Client: A tryptophan sits among alanines on one helix of my target, bacterial D,D-heptose 1,7-bisphosphate phosphatase. What suits that surface?

The target sequence is: MPRPALFLDRDGIVNVDHGYVYRIEDFTFVDGILALCRHFHAAGWPLVVVTNQSGIARGYYGEAEFGALTAWMCARFAAAGAPLAGVYHCPHHPDASGPLGIDCMCRKPRPGLIVQAARDLDLDLGRSVLVGDKARDVEAARRAGIGSAWLVSDDGAEIGACAPDAVFASVERLVAAFALSTPTGHPAGAP

The starting 63-residue minibinder is: MKNFPKHFKSKKIAKKFYKILKEITKNDKELKKDIKEYLKKQAKKMKKKGGKKIFKIIIKFLS

The predicted pose of the binder on its target:
Amino acid sequence: MPRPALFLDRDGIVNVDHGYVYRIEDFTFVDGILALCRHFHAAGWPLVVVTNQSGIARGYYGEAEFGALTAWMCARFAAAGAPLAGVYHCPHHPDASGPLGIDCMCRKPRPGLIVQAARDLDLDLGRSVLVGDKARDVEAARRAGIGSAWLVSDDGAEIGACAPDAVFASVERLVAAFALSTPTGHPAGAP
Amino acid sequence: MKNFPKHFKSKKIAKKFYKILKEITKNDKELKKDIKEYLKKQAKKMKKKGGKKIFKIIIKFLS
Repeated sequence: MPRPALFLDRDGIVNVDHGYVYRIEDFTFVDGILALCRHFHAAGWPLVVVTNQSGIARGYYGEAEFGALTAWMCARFAAAGAPLAGVYHCPHHPDASGPLGIDCMCRKPRPGLIVQAARDLDLDLGRSVLVGDKARDVEAARRAGIGSAWLVSDDGAEIGACAPDAVFASVERLVAAFALSTPTGHPAGAP
Repeated sequence: MKNFPKHFKSKKIAKKFYKILKEITKNDKELKKDIKEYLKKQAKKMKKKGGKKIFKIIIKFLS
């Protein structure tokens, strides 16, 4: 039976976005994200990260650096009681000059990462939720058929550039909203 | 695009990946254990023999 999943952008949702975060010393978890993920995991939802990583195409870091950071991040999620089911990334950017300078199907707002995760993990996208901080995340969710796209942003231009099903000023505000609205047994029980 | 880290297609990339993991875990036994468990789970998901072998080597060298 396909399960609904919680899809997460990385930069801005999982970690504070400092631009091209590829080193552990630059990676700071966003307040509330691990608590949110524990609630969804406890409800039986696979947790899936989908992330554009154009720094690879631009040559700022490579797959080895991204892979090591990802292994560390996954270990941290597991230790927090919220293991990730998968991490999917796009290393491309059409404006890059090297071999990764291609117009791919996986760079959000294209839905390729979400579609691949659904195939690999047997997910019910129509019942799934995506949390992102950019209009392109919401658009990727829409194109993939994700049932609910939640935008975390206080930027009026970003909010106006897409049609999210809910908007929160921060992950902490999203977590607080679940605590206020949660009936018993629902995945939305975060403090 | 694939579930990370399903495929390292270059021994050079795999070797660099190992060196970074060794550095970040050298003084943290609990992190080393958790990363080894992560790699074991990823290796079980791999269908290609070459990718499995690379991960098993990395797990052994982190020990």

Consultant: That tryptophan is target W72, and its helix offers both small side chains and the acidic E63 and E65. Every structure and outcome here comes from computed predictions, not measurements.

Client: After M1T/N3R/I24F, how well does this binder bind?

Consultant: Less well than the start, by prediction. Binder position 1 trades target C106 and G112 for Q116. Binder N3 hydrogen-bonds to the backbone of target V87 and lies against Y88, whereas R3 only grazes target V87 and L121. Binder F24 keeps contact with the target's own I24 and adds A68 and W72, which may not offset those losses.

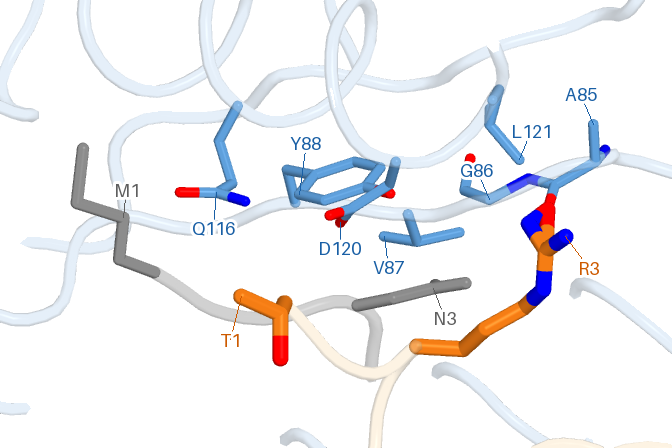
N3R and M1T near target V87, Y88 and Q116, with old side chains gray, new ones orange and target residues blue. The close-ups each come from a single predicted structure, whose polar contacts are dashed; the text goes by what most predictions agree on, which may be fewer bonds.

Client: Does F17V/L21Y/K45W improve on the baseline?

Consultant: No, predicted binding declines sharply. Binder F17 covers target A64, G67 and A68, binder L21 also meets A68, and binder K45 hydrogen-bonds to the backbone of target A85. The mutant cannot be placed reliably, and no single edit can be blamed.

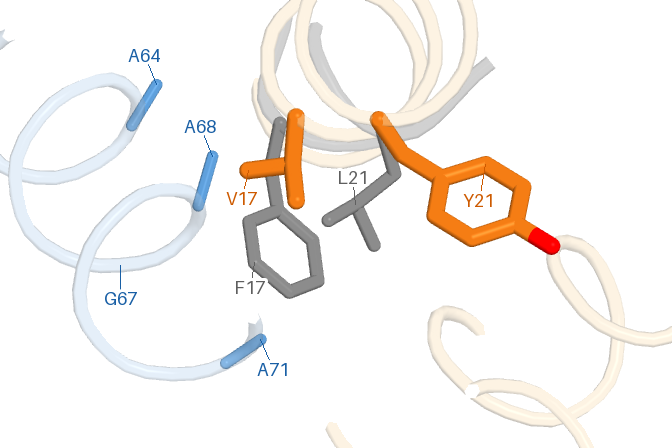
F17V and L21Y, overlaid on the earlier pose, beside target A64, G67, A68 and A71.

Client: Does I13N/K16N make a better or a worse binder?

Consultant: A far worse one, as modelled. Binder I13 rests on target E63 and A64, while binder K16 touches target A64 and forms a salt bridge with E65. The mutant has no dependable placement. Asparagine is short and neutral, so it plausibly sacrifices both nonpolar contact and charge pairing.

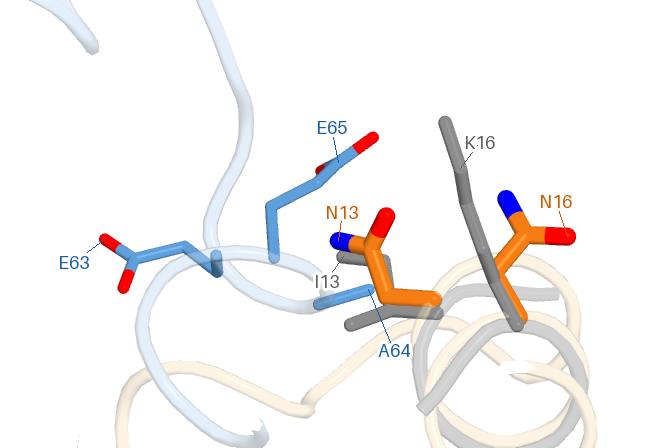
I13N and K16N beside target E63, A64 and E65.

Client: Is F4W/K16G a downgrade?

Consultant: Yes, a large predicted downgrade, with the binding arrangement left uncertain. Binder F4 lies on target G67, where tryptophan may be too bulky. Glycine at binder position 16 cannot pair with target E65 and also tends to weaken helices.

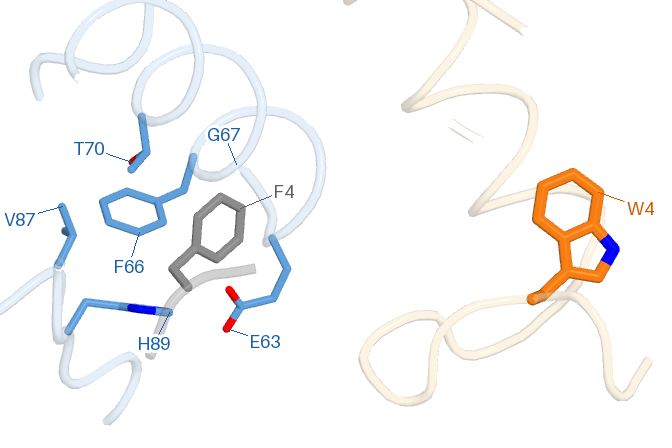
F4W, overlaid on the earlier pose, near target F66, G67, T70 and H89.

Client: How does the binder fare after F4Y/K16L?

Consultant: It is expected to bind much less well, and again finds no clear seat. Tyrosine adds a hydroxyl to the ring facing target G67. Leucine suits a helix but offers target E65 no charge. The missing salt bridge is a reasonable suspect, though these mutants never change binder K16 alone.

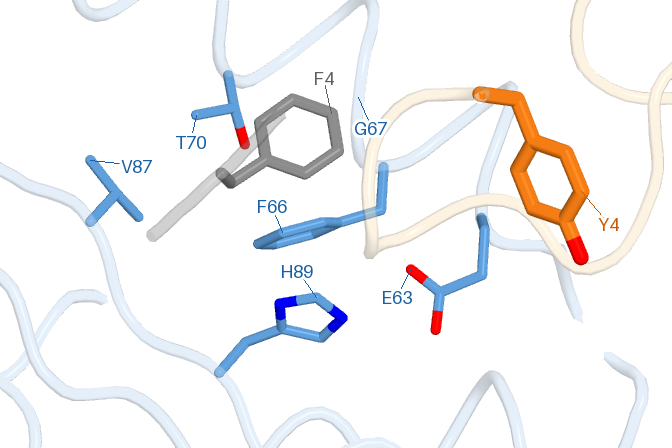
F4Y, overlaid on the earlier pose, near target F66, G67, T70 and V87.

Client: Compared with the baseline, does K2V improve binding?

Consultant: No, computed binding is on a par. Binder K2 only brushes target Y88, while V2 rests against target H89 and binder M1 picks up target Q116. These contacts bring no clear benefit, so the starting design remains the baseline.

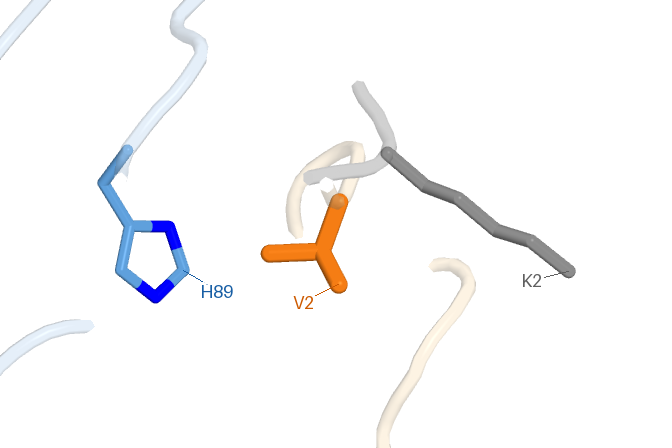
K2V beside target H89.

Client: Is the binder better or worse with I13V?

Consultant: Far worse, according to the prediction. Binder I13 reaches target E63 and A64, and with valine there is no trustworthy pose. Valine is just one carbon smaller, which suggests that reach matters here.

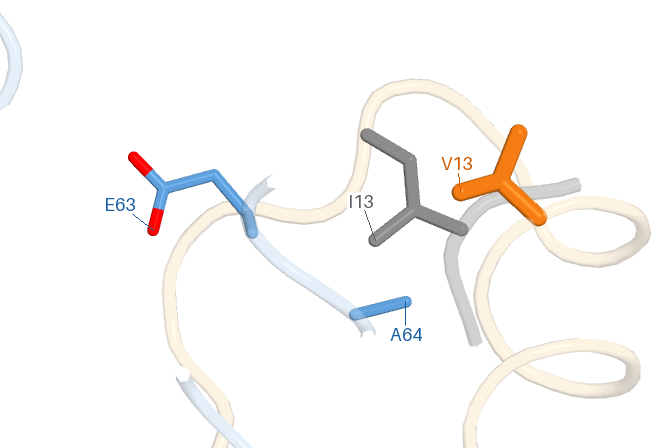
I13V, overlaid on the earlier pose, beside target E63 and A64.

Client: Should H7L count as a downgrade?

Consultant: No, it is a predicted upgrade and becomes the baseline. Binder H7 has no lasting contact, whereas L7 lies against target E63, perhaps using the nonpolar stem of that glutamate. The gain comes even though binder F4 leaves target G67 and binder D34 leaves target A75.

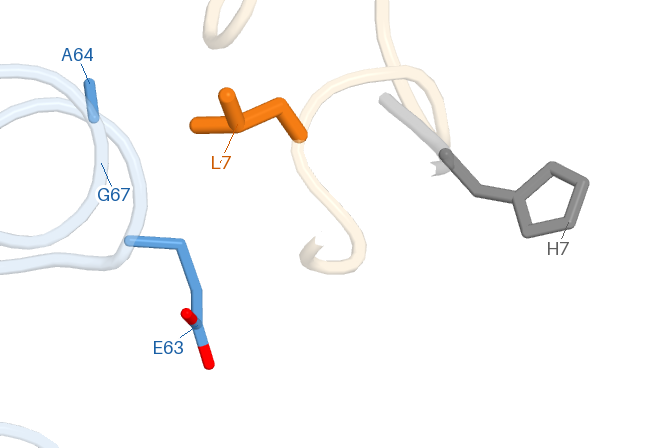
H7L near target E63, A64 and G67, with the old binder overlaid on the new pose.

Client: After adding N3H/F17M/Y38F, how well does it bind?

Consultant: Much less well, in the prediction. Binder position 3 stays unengaged, M17 keeps target A64, G67 and A68, and binder F38 keeps target A71 and C74. The binder shifts, its I13 gaining target E63 and its K16 no longer lying against target E65. The contacts at the edited positions do not explain so large a drop.

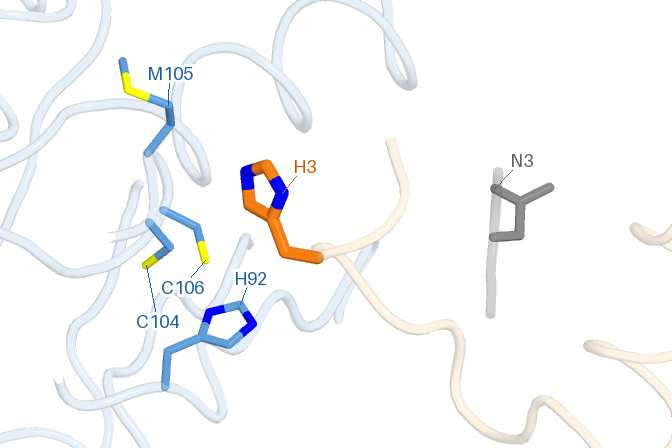
N3H near target H92, C104, M105 and C106, with the old binder overlaid on the new pose.

Client: Does the P5N/I13Q/K36L mutant improve binding?

Consultant: Yes, modelled binding improves, and all three edits join H7L in the baseline. Binder Q13 touches target A64 as isoleucine does, and adds a hydrogen bond to its backbone. Binder L7 gains target A64, and binder D34 regains target A75. Binder positions 5 and 36 make no persistent contact before or after, but the edits arrive together, so glutamine cannot take sole credit.

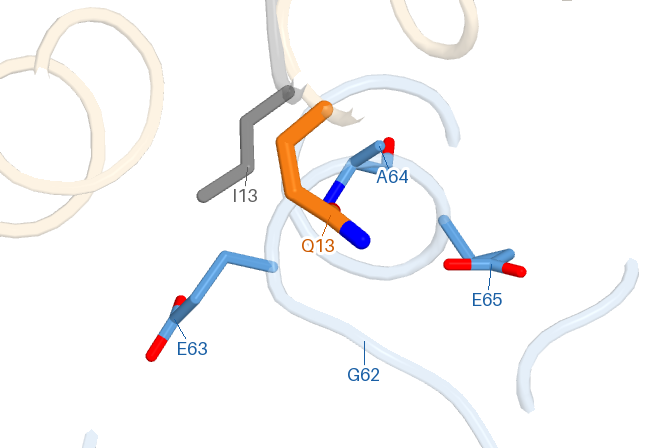
I13Q beside target G62, E63, A64 and E65.

Client: Does K6F turn this into a better or a worse binder?

Consultant: A worse one, as computed. Binder K6 has no regular partner, and F6 settles on target G67. However, the binder moves, so its N3 loses target H89 and its L7 loses target E63 and A64. The new contact seems to cost more than it brings.

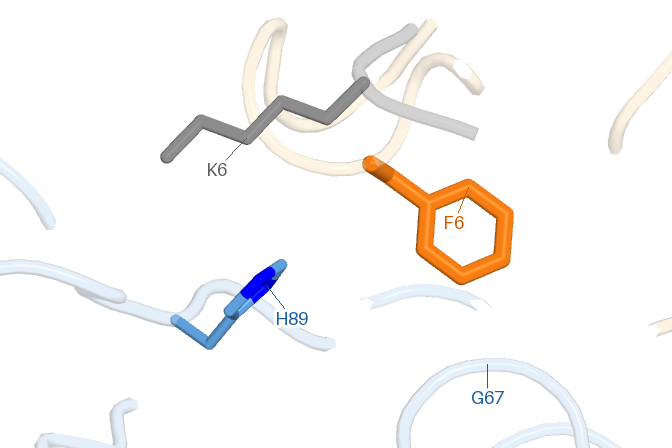
K6F near target G67 and H89, with the old binder overlaid on the new pose.

Client: Would N3E/Q13V be a step down from the baseline?

Consultant: Yes, a predicted step down. Binder E3 keeps the contact with target H89 and adds Y88. Binder V13 still touches target A64 but cannot make glutamine's hydrogen bond, and binder L7 loses A64. That fits the earlier trouble with valine, although N3E may contribute.

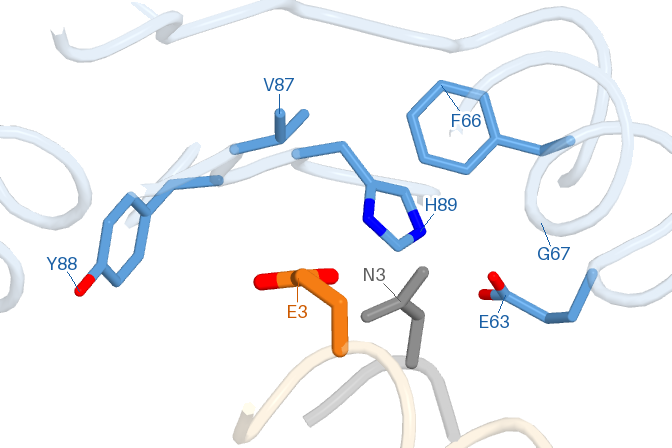
N3E near target V87, Y88 and H89.

Client: How well does it bind after K2A/I20V/L31E?

Consultant: It is expected to bind less well. Binder position 2 only skims the target either way, and V20 keeps target A68 but loses E65. Binder E31 replaces leucine's nonpolar contact with a hydrogen bond to target W72 and a salt bridge to R76. Binder Y38 gains target A75, while binder F17 and D34 lose target A64 and A75, respectively. The new polar links apparently do not repay the lost packing.

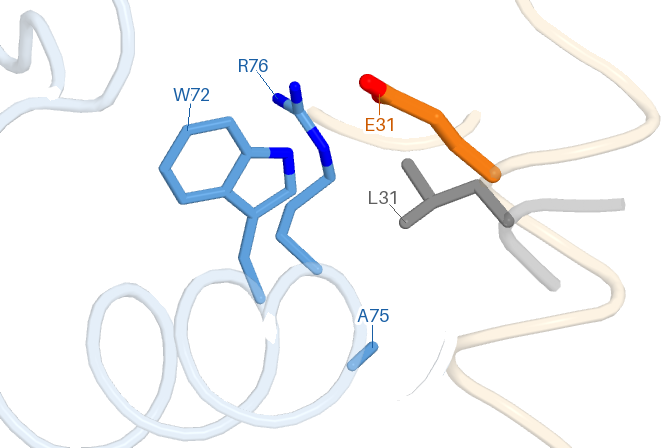
L31E beside target W72, A75 and R76.

Client: Does K2V/K6D bind better than the baseline?

Consultant: Yes, predicted binding improves, and both edits are kept. Binder K2 hardly reaches target Q116, whereas V2 nestles against target F66, G67 and T70. The backbones of binder M1 and V2 now hydrogen-bond to that of target V87, much as neighboring strands do, while binder N3 leaves target H89. Binder position 6 has no stable contact with either side chain. Since K2V alone is neutral in the starting design, the gain may depend on K6D or the intervening edits.

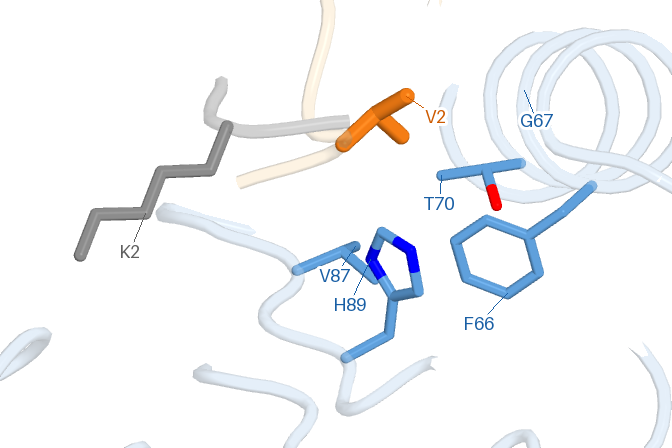
K2V near target F66, G67, T70 and V87, with the old binder overlaid on the new pose.

Client: Should Y38F be considered a downgrade?

Consultant: No, it is essentially a lateral move by prediction, and the baseline stays. Either ring lies on target A71 and C74, so the hydroxyl looks dispensable. Binder M1 trades target Y88 for a backbone hydrogen bond with A85, and binder V2 trades target F66 for side-chain contact with V87. Binder F4 regains target G67, and binder D34 loses target A75.

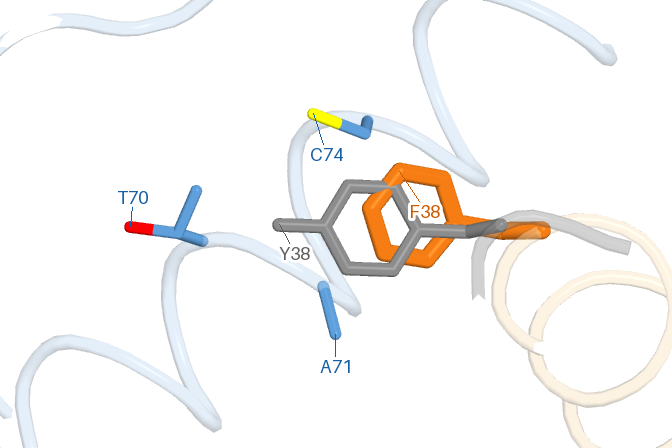
Y38F beside target T70, A71 and C74.

Client: Which design is best overall?

Consultant: The one carrying K2V/P5N/K6D/H7L/I13Q/K36L, predicted to bind far better than the start, with a confidently modelled interface.

Its sequence is: MVNFNDLFKSKKQAKKFYKILKEITKNDKELKKDILEYLKKQAKKMKKKGGKKIFKIIIKFLS

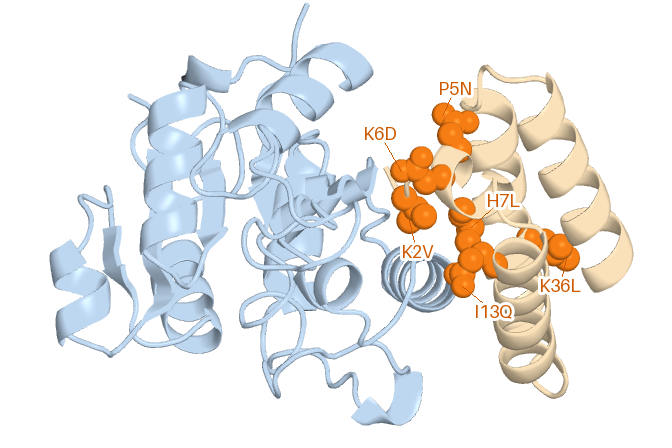
The final complex, with the target pale blue, the binder pale orange and side chains changed from the start as orange spheres.

Client: What does this target want from a binder?

Consultant: The predictions favor nonpolar cover along its alanine-rich helix. Binder L7 meets target E63 and A64, and binder F17, I20 and L21 gather around target A68. Binder I24, L31 and I35 surround target W72, while either tyrosine or phenylalanine at binder position 38 covers target A71 and C74.

They also favor a few polar links: binder Q13 reaching the backbone of target A64, binder K16 pairing with target E65, and the backbone of binder M1 and V2 bonding to target V87, with the valine side chain tucked against the helix.

They disfavor short side chains at binder position 13 and phenylalanine at position 6. Replacing binder F4, K16 or F17, or putting a charge at position 31, also looks risky, though that evidence comes only from combined edits. An added contact is a poor bargain in these predictions when it pulls the binder off the contacts it already has.